# Antibody designs against adenosylmethionine decarboxylase

The target is adenosylmethionine decarboxylase from Candidatus Bathyarchaeota archaeon.

Target sequence: MIGVHLIIDGVLHHRVDKEVGIRILTELPALIGMKILAGPLVVEGLPENPGWTGFVIIDKSHIAIHTFHDGNGVCIDVFSCKTFNEEVVSCYLKKHLPLKKVKSQVLERSEK

Starting antibody Fv, numbered sequentially along each chain: VH: QVQLQESGPGLVKPSQTLSLTCSFSGFGELIKYPMIGWIRQPSGKGLEWLAYIFLNDDKKYNPSLKSRLTISKDTSKNQVSLKITSVTAADTAVYFCARDLFYLFDYWGQGTLVTVSS VL: DIQMTQSTSSLSASVGDRVTITCRASQRVSTFLAWYQQKPGKAVKLLIMYTRTLESGVPSRFSGSGSGTDYTLTISSLQQEDFATYFCQQDKSYPLTFGQGTKLEIK

In silico complex, binder last:
Amino acid sequence: MIGVHLIIDGVLHHRVDKEVGIRILTELPALIGMKILAGPLVVEGLPENPGWTGFVIIDKSHIAIHTFHDGNGVCIDVFSCKTFNEEVVSCYLKKHLPLKKVKSQVLERSEK
Amino acid sequence: QVQLQESGPGLVKPSQTLSLTCSFSGFGELIKYPMIGWIRQPSGKGLEWLAYIFLNDDKKYNPSLKSRLTISKDTSKNQVSLKITSVTAADTAVYFCARDLFYLFDYWGQGTLVTVSS
Amino acid sequence: DIQMTQSTSSLSASVGDRVTITCRASQRVSTFLAWYQQKPGKAVKLLIMYTRTLESGVPSRFSGSGSGTDYTLTISSLQQEDFATYFCQQDKSYPLTFGQGTKLEIK
């Protein structure tokens, strides 16, 4: 097994500023037992695709957040080369994002 | 259900060490990763954050009291302890423990009064 | 350190009133502002996080607003159970700091 990928898709009650993205990407690595190697970086999308994308690099791992201002969608990727507790991550995200609905999926990453 | 309960001495003499214990339950999967903060409230005054202990034994202290504070955990007992050295009357307060999920205190204990008096 | 100021220490109101409680930060805290309710003899309750997001089980008559340094908690139609002390807290940076509290009393 190369890693574990937690995929979270949801809808927000209202828009979330980039500063919230920076906070989540700063804090979530420690929650999954990892240290930040680079970032976080959060940038605005193109005008025709309003929202922002945030990303943080951890050891052979990453966390990404994409917000979509049209429809208040949010997509979150948590990929780690180590196992982690998905319920802890979900509990954290429910406290720090105004989630209306959320769907999650755990994928094992393997060449086999 | 998440529950937190503070336990303390009630009365402590000046210059002594104040020891507090937080017992917690109902964290589910989070019981393996306790995140507990301590907050105090002097009579008729506001709330003051003291310390928290996070996953992997990471700790943060209020800088105004850092030299006097020690936070520790005992995972086998589901307890977190706070010690405050060299207490004075200014340390008289109700002491709360609360679940700290990254700067937000979503579940609080009822608090325990500690009086520092000769 | 970021200081949180609630300039009104006490506020009198009647059931049914619309009540607004204010909080000012000494520096920008952006959306990182929470509100708590404290009643004597009861556990403190988190009401609002991230300026305007209601904690589960909090009645919809509570709302939050503000940005930058100026924030408000509003109770649209005051109920008997809402008489309490309300604290704001910044959660942008260490150390975490609270406002002094605003006590909401029966007129």

All structures and binding outcomes here are computational estimates, and none has been measured.

## Design 1

Before light-chain R52Y goes on the order sheet, is it expected to hurt binding?

Yes, predicted binding suffers. Light-chain R52 lies against target H14 and hydrogen-bonds to it, whereas the tyrosine variant cannot be placed reliably on the target. A rigid ring may be unable to follow the path of the flexible arginine. The starting design remains the running best.

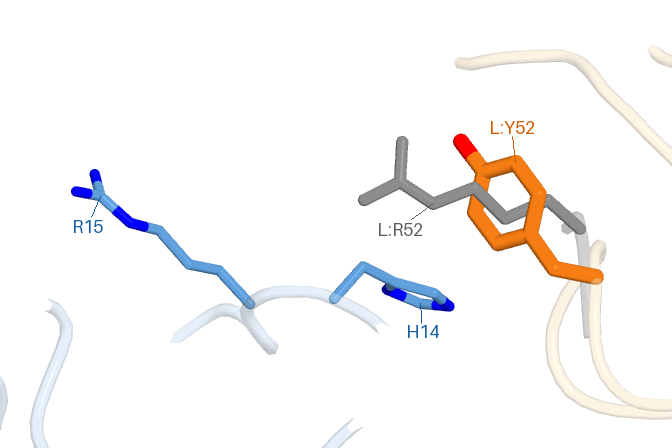
Light-chain R52Y beside target H14 and R15, with the old side chain gray, the new one orange and target residues blue. Dashes in these pictures mark polar contacts in a single prediction; a bond that most other predictions lack is treated as absent in the text.

## Design 2

Suppose heavy-chain Y103G/light-chain M49Y is introduced. What happens to binding?

It is predicted to weaken, so the pair is dropped. In the running best, heavy-chain Y103 rests on target R23, and light-chain M49, a framework residue, rests on target K95. The variant's binding mode is uncertain. Losing one ring or crowding in another could be responsible, and this design cannot separate the two.

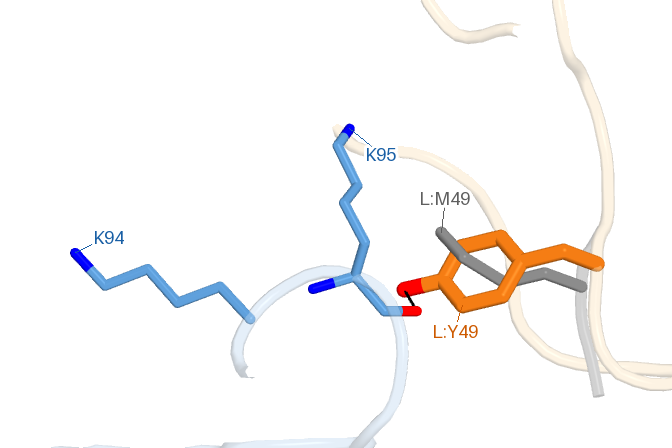
Light-chain M49Y beside target K94 and K95.

## Design 3

Is the light-chain F32N/T53Y variant likely to gain or lose affinity?

It is predicted to lose affinity, and neither edit is kept. Light-chain F32 covers target E19, V20 and R23 along a helix, while light-chain T53 hydrogen-bonds to target H14 and touches target P98. No dependable complex emerges after the edits. Asparagine offers less packing surface than phenylalanine, and tyrosine is much bulkier than threonine, so either could spoil the fit.

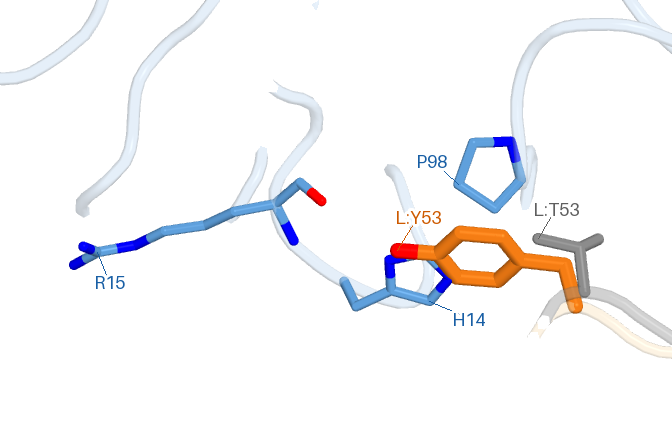
Light-chain T53Y, overlaid on the earlier design's pose, with target H14, R15 and P98.

## Design 4

Would light-chain T53I be preferred over the running best for engaging the target?

No, the running best is predicted to bind better and stays. Isoleucine branches like threonine but lacks its hydroxyl. The variant's placement is unclear, but together with design 3 the result suggests that the space beside target H14 and P98 suits a small side chain that can hydrogen-bond.

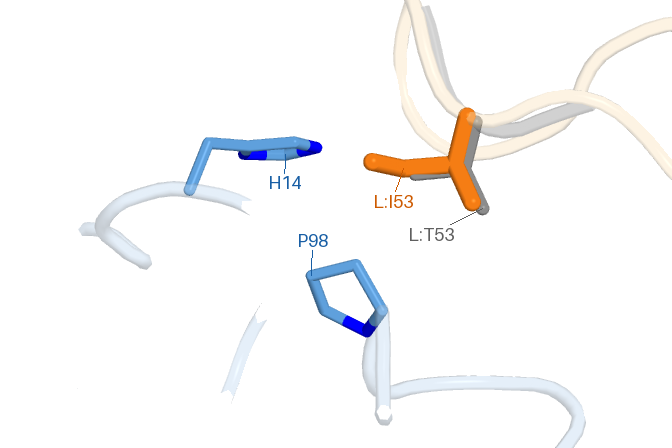
Light-chain T53I, overlaid on the earlier design's pose, with target H14 and P98.

## Design 5

Is heavy-chain N56K expected to increase affinity?

Yes, an increase is expected, and this design becomes the running best. Heavy-chain N56, in CDR-H2, only grazes target A30 and G33, and the lysine finds no lasting partner on the target. The contacts do not explain the gain.

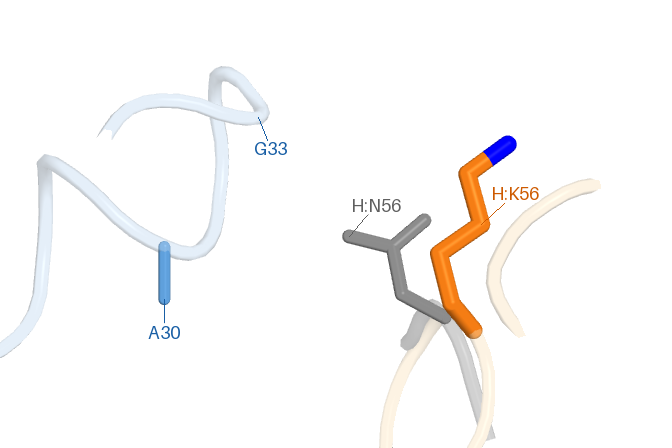
Heavy-chain N56K with target A30 and G33.

## Design 6

Before heavy-chain E29S is ordered, should we expect it to hurt binding?

No, it is predicted to be essentially neutral, and the running best is unchanged. Heavy-chain E29, in CDR-H1, hydrogen-bonds to target N85 but also sits against the like-charged target E87. Serine hydrogen-bonds to target E87 instead. Relief from repulsion may roughly balance the loss of the old contacts.

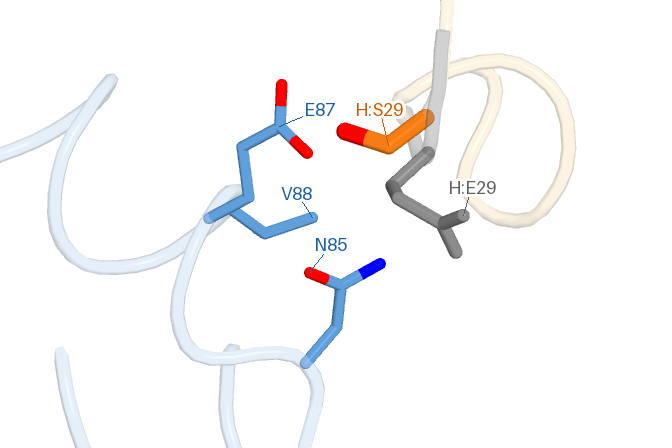
Heavy-chain E29S with target N85, E87 and V88.

## Design 7

Suppose the binder receives heavy-chain L55W. How does its binding respond?

Little change is predicted, so the edit is not kept. At this CDR-H2 position, leucine and tryptophan both lie against target A30 and L31. That nonpolar stretch of helix seems to accept either, and the larger ring reaches no new partner here.

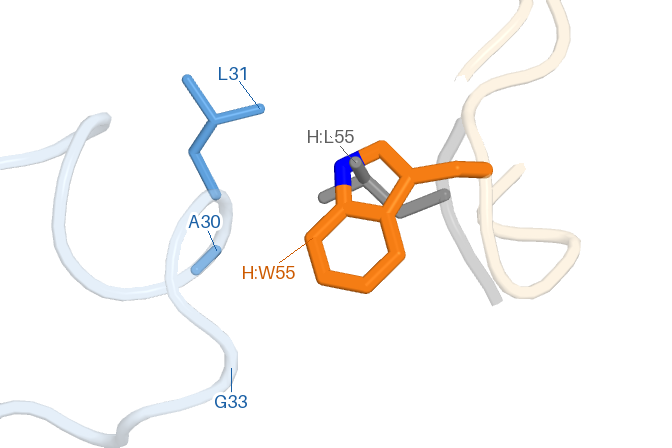
Heavy-chain L55W with target A30, L31 and G33.

## Design 8

Does heavy-chain F102H stand to gain or lose affinity?

It is predicted to lose a great deal and is set aside. Heavy-chain F102, in CDR-H3, nestles among target E27, L31 and Y92. With histidine, no trustworthy arrangement of the complex is found. A smaller, more polar ring probably makes a poor partner for the target's leucine and tyrosine.

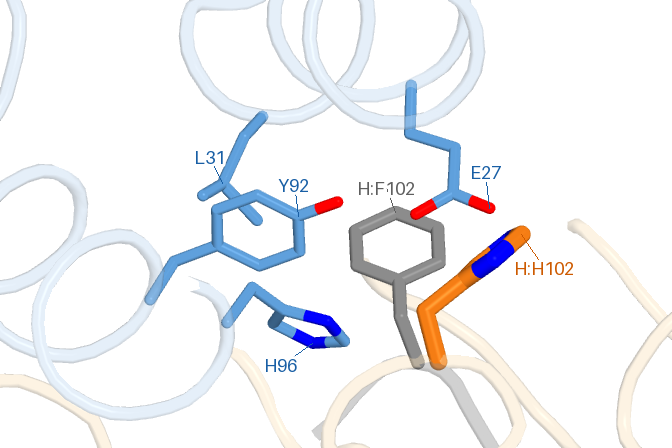
Heavy-chain F102H with target E27, L31, Y92 and H96.

## Design 9

Would heavy-chain E29S/L101S be a better choice than the running best?

No, the running best is predicted to bind far better and is retained. Its heavy-chain L101 packs against target C91, Y92 and K95 and has a backbone hydrogen bond with target H96, while heavy-chain E29 meets target N85 and E87. The variant's contacts cannot be read reliably. Since heavy-chain E29S alone is neutral, the loss may come from removing the leucine in this setting or from combining the edits.

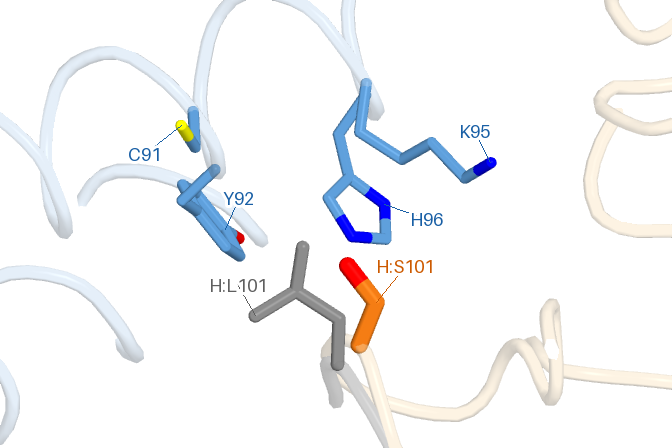
Heavy-chain L101S with target C91, Y92, K95 and H96.

## Design 10

Should heavy-chain L30I/light-chain E55R be expected to raise affinity?

No, a large decrease is expected, and both edits are dropped. Heavy-chain L30 touches target V88, and light-chain E55 forms a salt bridge with target K95. The variant settles into no clear binding mode. Putting a positive charge opposite a lysine is a plausible cause, though the change in branching from leucine to isoleucine may contribute.

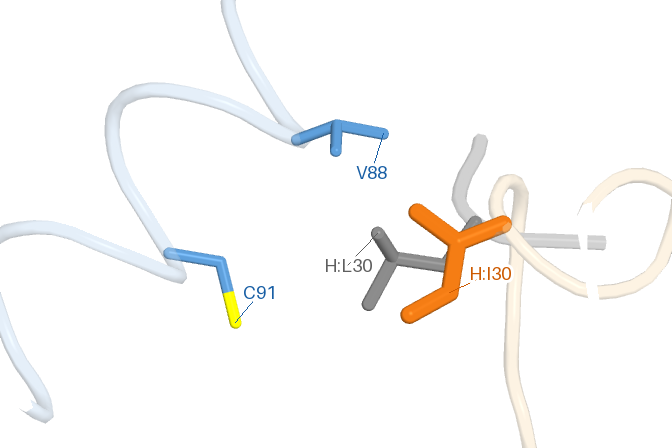
Heavy-chain L30I with target V88 and C91.

## Design 11

Before heavy-chain L30T/D106L joins the order, is it likely to harm binding?

Yes, predicted binding suffers badly, so the running best stands. Heavy-chain D106 lies against target K95 and forms another salt bridge with it, which leucine cannot do. Threonine also gives target V88 a shorter, more polar neighbor. The new complex is uncertain and neither edit is isolated. Designs 10 and 11 both remove an acid beside target K95, but both also alter heavy-chain L30.

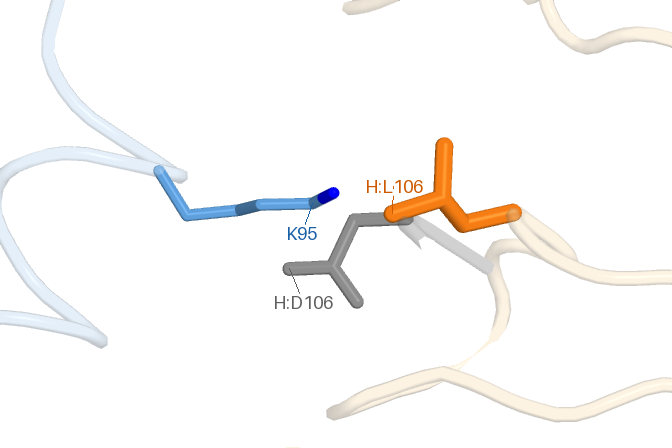
Heavy-chain D106L with target K95.

## Design 12

Suppose heavy-chain Y103G is introduced alone. What becomes of binding?

It is predicted to improve, giving a new running best. The tyrosine's packing against target R23 disappears, and glycine makes no persistent contact. However, heavy-chain F102 gains a backbone hydrogen bond with target R23, heavy-chain F54 reaches target A30, and heavy-chain L104 reaches target K95. Meanwhile, heavy-chain Y33 leaves target N85 and heavy-chain L55 leaves target L31.

Glycine may let CDR-H3 settle more favorably. The result also casts suspicion on light-chain M49Y in design 2, although the backgrounds differ.

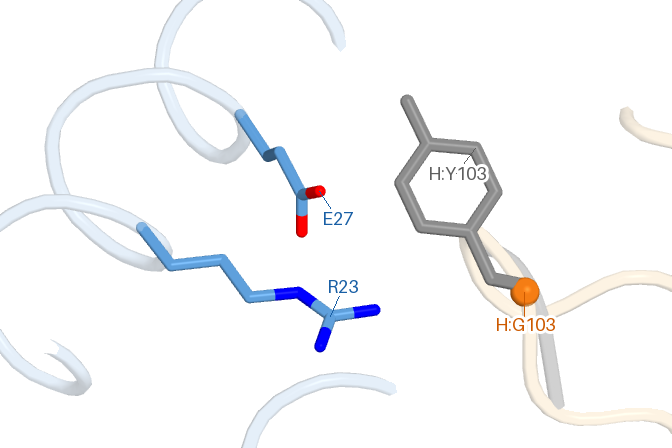
Heavy-chain Y103G with target R23 and E27.

## Design 13

Is heavy-chain L55W/light-chain D91F more likely to gain affinity or lose it?

A gain is predicted, and both edits carry forward. Heavy-chain L55 now only brushes target A30, whereas tryptophan packs against target L31. In CDR-L3, light-chain F91 trades the aspartate's salt bridge with target R23 for packing and keeps the backbone hydrogen bond. An aromatic face can suit arginine's flat, charged group.

Elsewhere, light-chain R28 gains a salt bridge with target E19, and heavy-chain L30 and Y33 meet target E87 and N85, respectively. Heavy-chain F54 loses target A30 and L31, and light-chain F32 loses target V20. Tryptophan is neutral in design 7, but its surroundings have shifted, so neither edit earns sole credit.

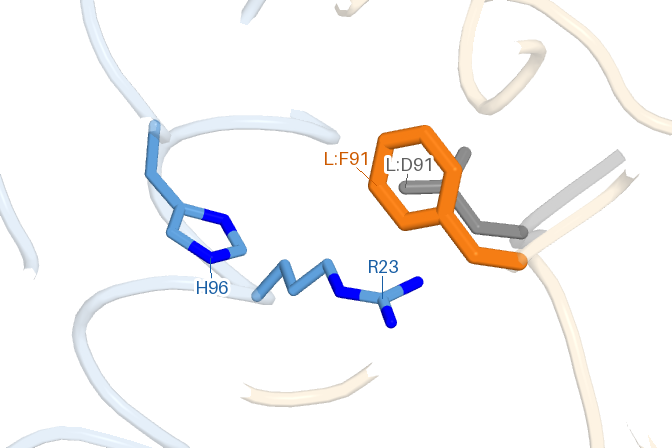
Light-chain D91F with target R23 and H96.

## Design 14

Would heavy-chain K56N/L101S be preferred over the running best?

Yes, it is predicted to bind better and takes over as the running best. Heavy-chain K56 scarcely reaches target G33, and the restored asparagine has no stable contact. Heavy-chain S101 gives up the leucine's packing against target C91 and K95, keeps the backbone hydrogen bond with target H96, and adds another hydrogen bond to that histidine. Heavy-chain E29 returns to target N85 and E87, while heavy-chain L30, Y33 and L104 lose target E87, N85 and K95, respectively.

The serine's new bond may explain the gain, though the edits are not separated. The contrast with design 9 suggests that serine's value depends on its surroundings, perhaps including heavy-chain G103.

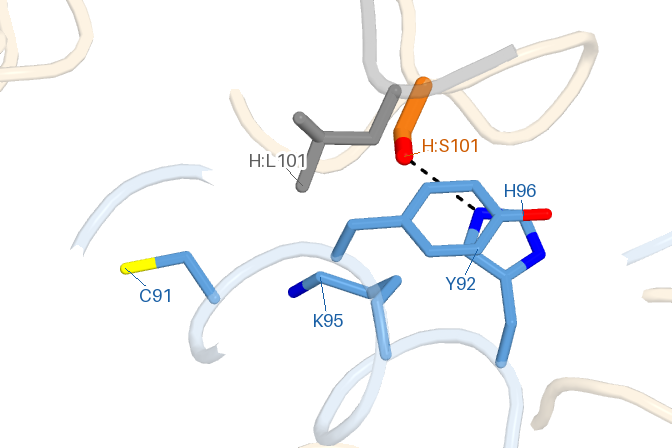
Heavy-chain L101S with target C91, Y92, K95 and H96.

## Design 15

Is heavy-chain S101L/light-chain S30K expected to increase affinity?

No, a decrease is expected, and the running best holds. Heavy-chain L101 regains packing against target K95 but keeps only the backbone hydrogen bond with target H96. Light-chain K30 rests against target E19 without the serine's hydrogen bond, and forms no salt bridge despite the opposite charges. Light-chain T31 gains packing and a backbone hydrogen bond with target E19, while light-chain R28 loses its salt bridge there. The polar contacts lost at either site may outweigh the gains.

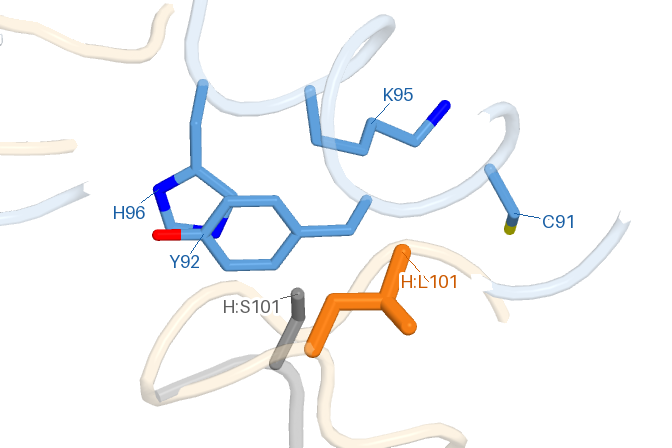
Heavy-chain S101L with target C91, Y92, K95 and H96.

## Design 16

Before heavy-chain S101N/F102R goes on the order sheet, is it expected to hurt binding?

Yes, predicted binding falls sharply, and the edits are dropped. In the running best, heavy-chain S101 hydrogen-bonds to target H96, and heavy-chain F102 packs among target E27, L31 and Y92 with a backbone hydrogen bond to target R23. The variant cannot be positioned with confidence. As in design 8, replacing the nonpolar ring is a likely cause, although asparagine may also fit poorly.

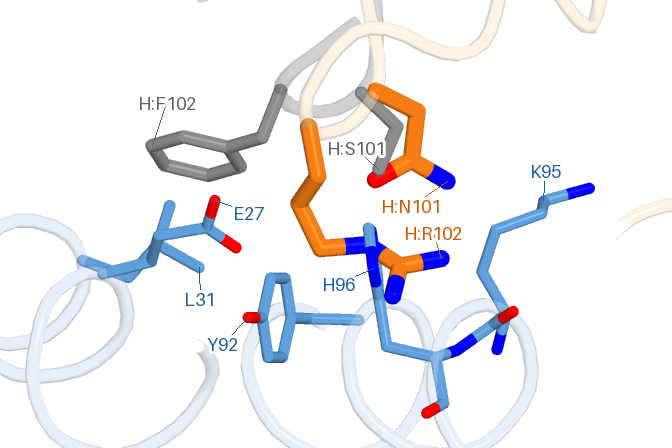
Heavy-chain S101N/F102R, overlaid on the earlier design's pose, with target E27, L31, Y92, K95 and H96.

## What the predictions favor

Design 14 is the overall best and is predicted to bind far better than the start. It carries heavy-chain L55W/L101S/Y103G and light-chain D91F, and its interface is modelled with confidence.

Final sequence: VH: QVQLQESGPGLVKPSQTLSLTCSFSGFGELIKYPMIGWIRQPSGKGLEWLAYIFWNDDKKYNPSLKSRLTISKDTSKNQVSLKITSVTAADTAVYFCARDSFGLFDYWGQGTLVTVSS VL: DIQMTQSTSSLSASVGDRVTITCRASQRVSTFLAWYQQKPGKAVKLLIMYTRTLESGVPSRFSGSGSGTDYTLTISSLQQEDFATYFCQQFKSYPLTFGQGTKLEIK

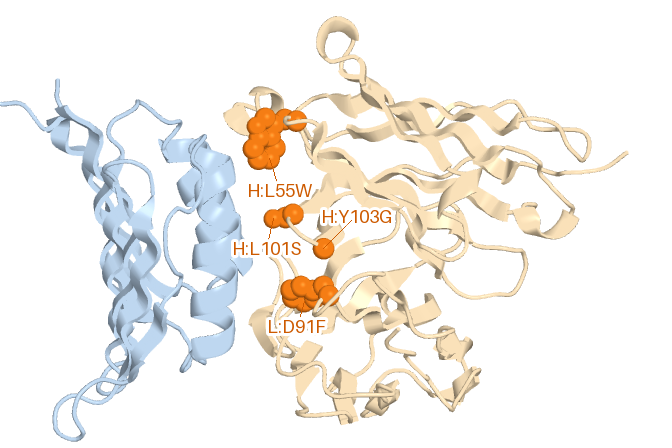
The whole final complex, with the target pale blue, the binder pale orange and side chains that differ from the start as orange spheres.

The predictions favor a nonpolar aromatic ring among target E27, L31 and Y92, supplied by heavy-chain F102. They also favor keeping light-chain R52 and the small, polar light-chain T53 beside target H14. Single edits support these choices.

Paired edits suggest, less directly, keeping the acids heavy-chain D106 and light-chain E55 around target K95, along with light-chain M49, and keeping heavy-chain L30 against target V88. The favored design sets the light-chain rings F32 and F91 against target R23, and heavy-chain W55 against target A30 and L31. It offers target E19 polar partners in light-chain R28 and S30. In CDR-H3, the predictions favor heavy-chain G103 and, in the later background, heavy-chain S101 bonded to target H96.

They disfavor polar or charged replacements for heavy-chain F102, bulkier residues in place of light-chain T53, and designs that strip an acid from beside target K95.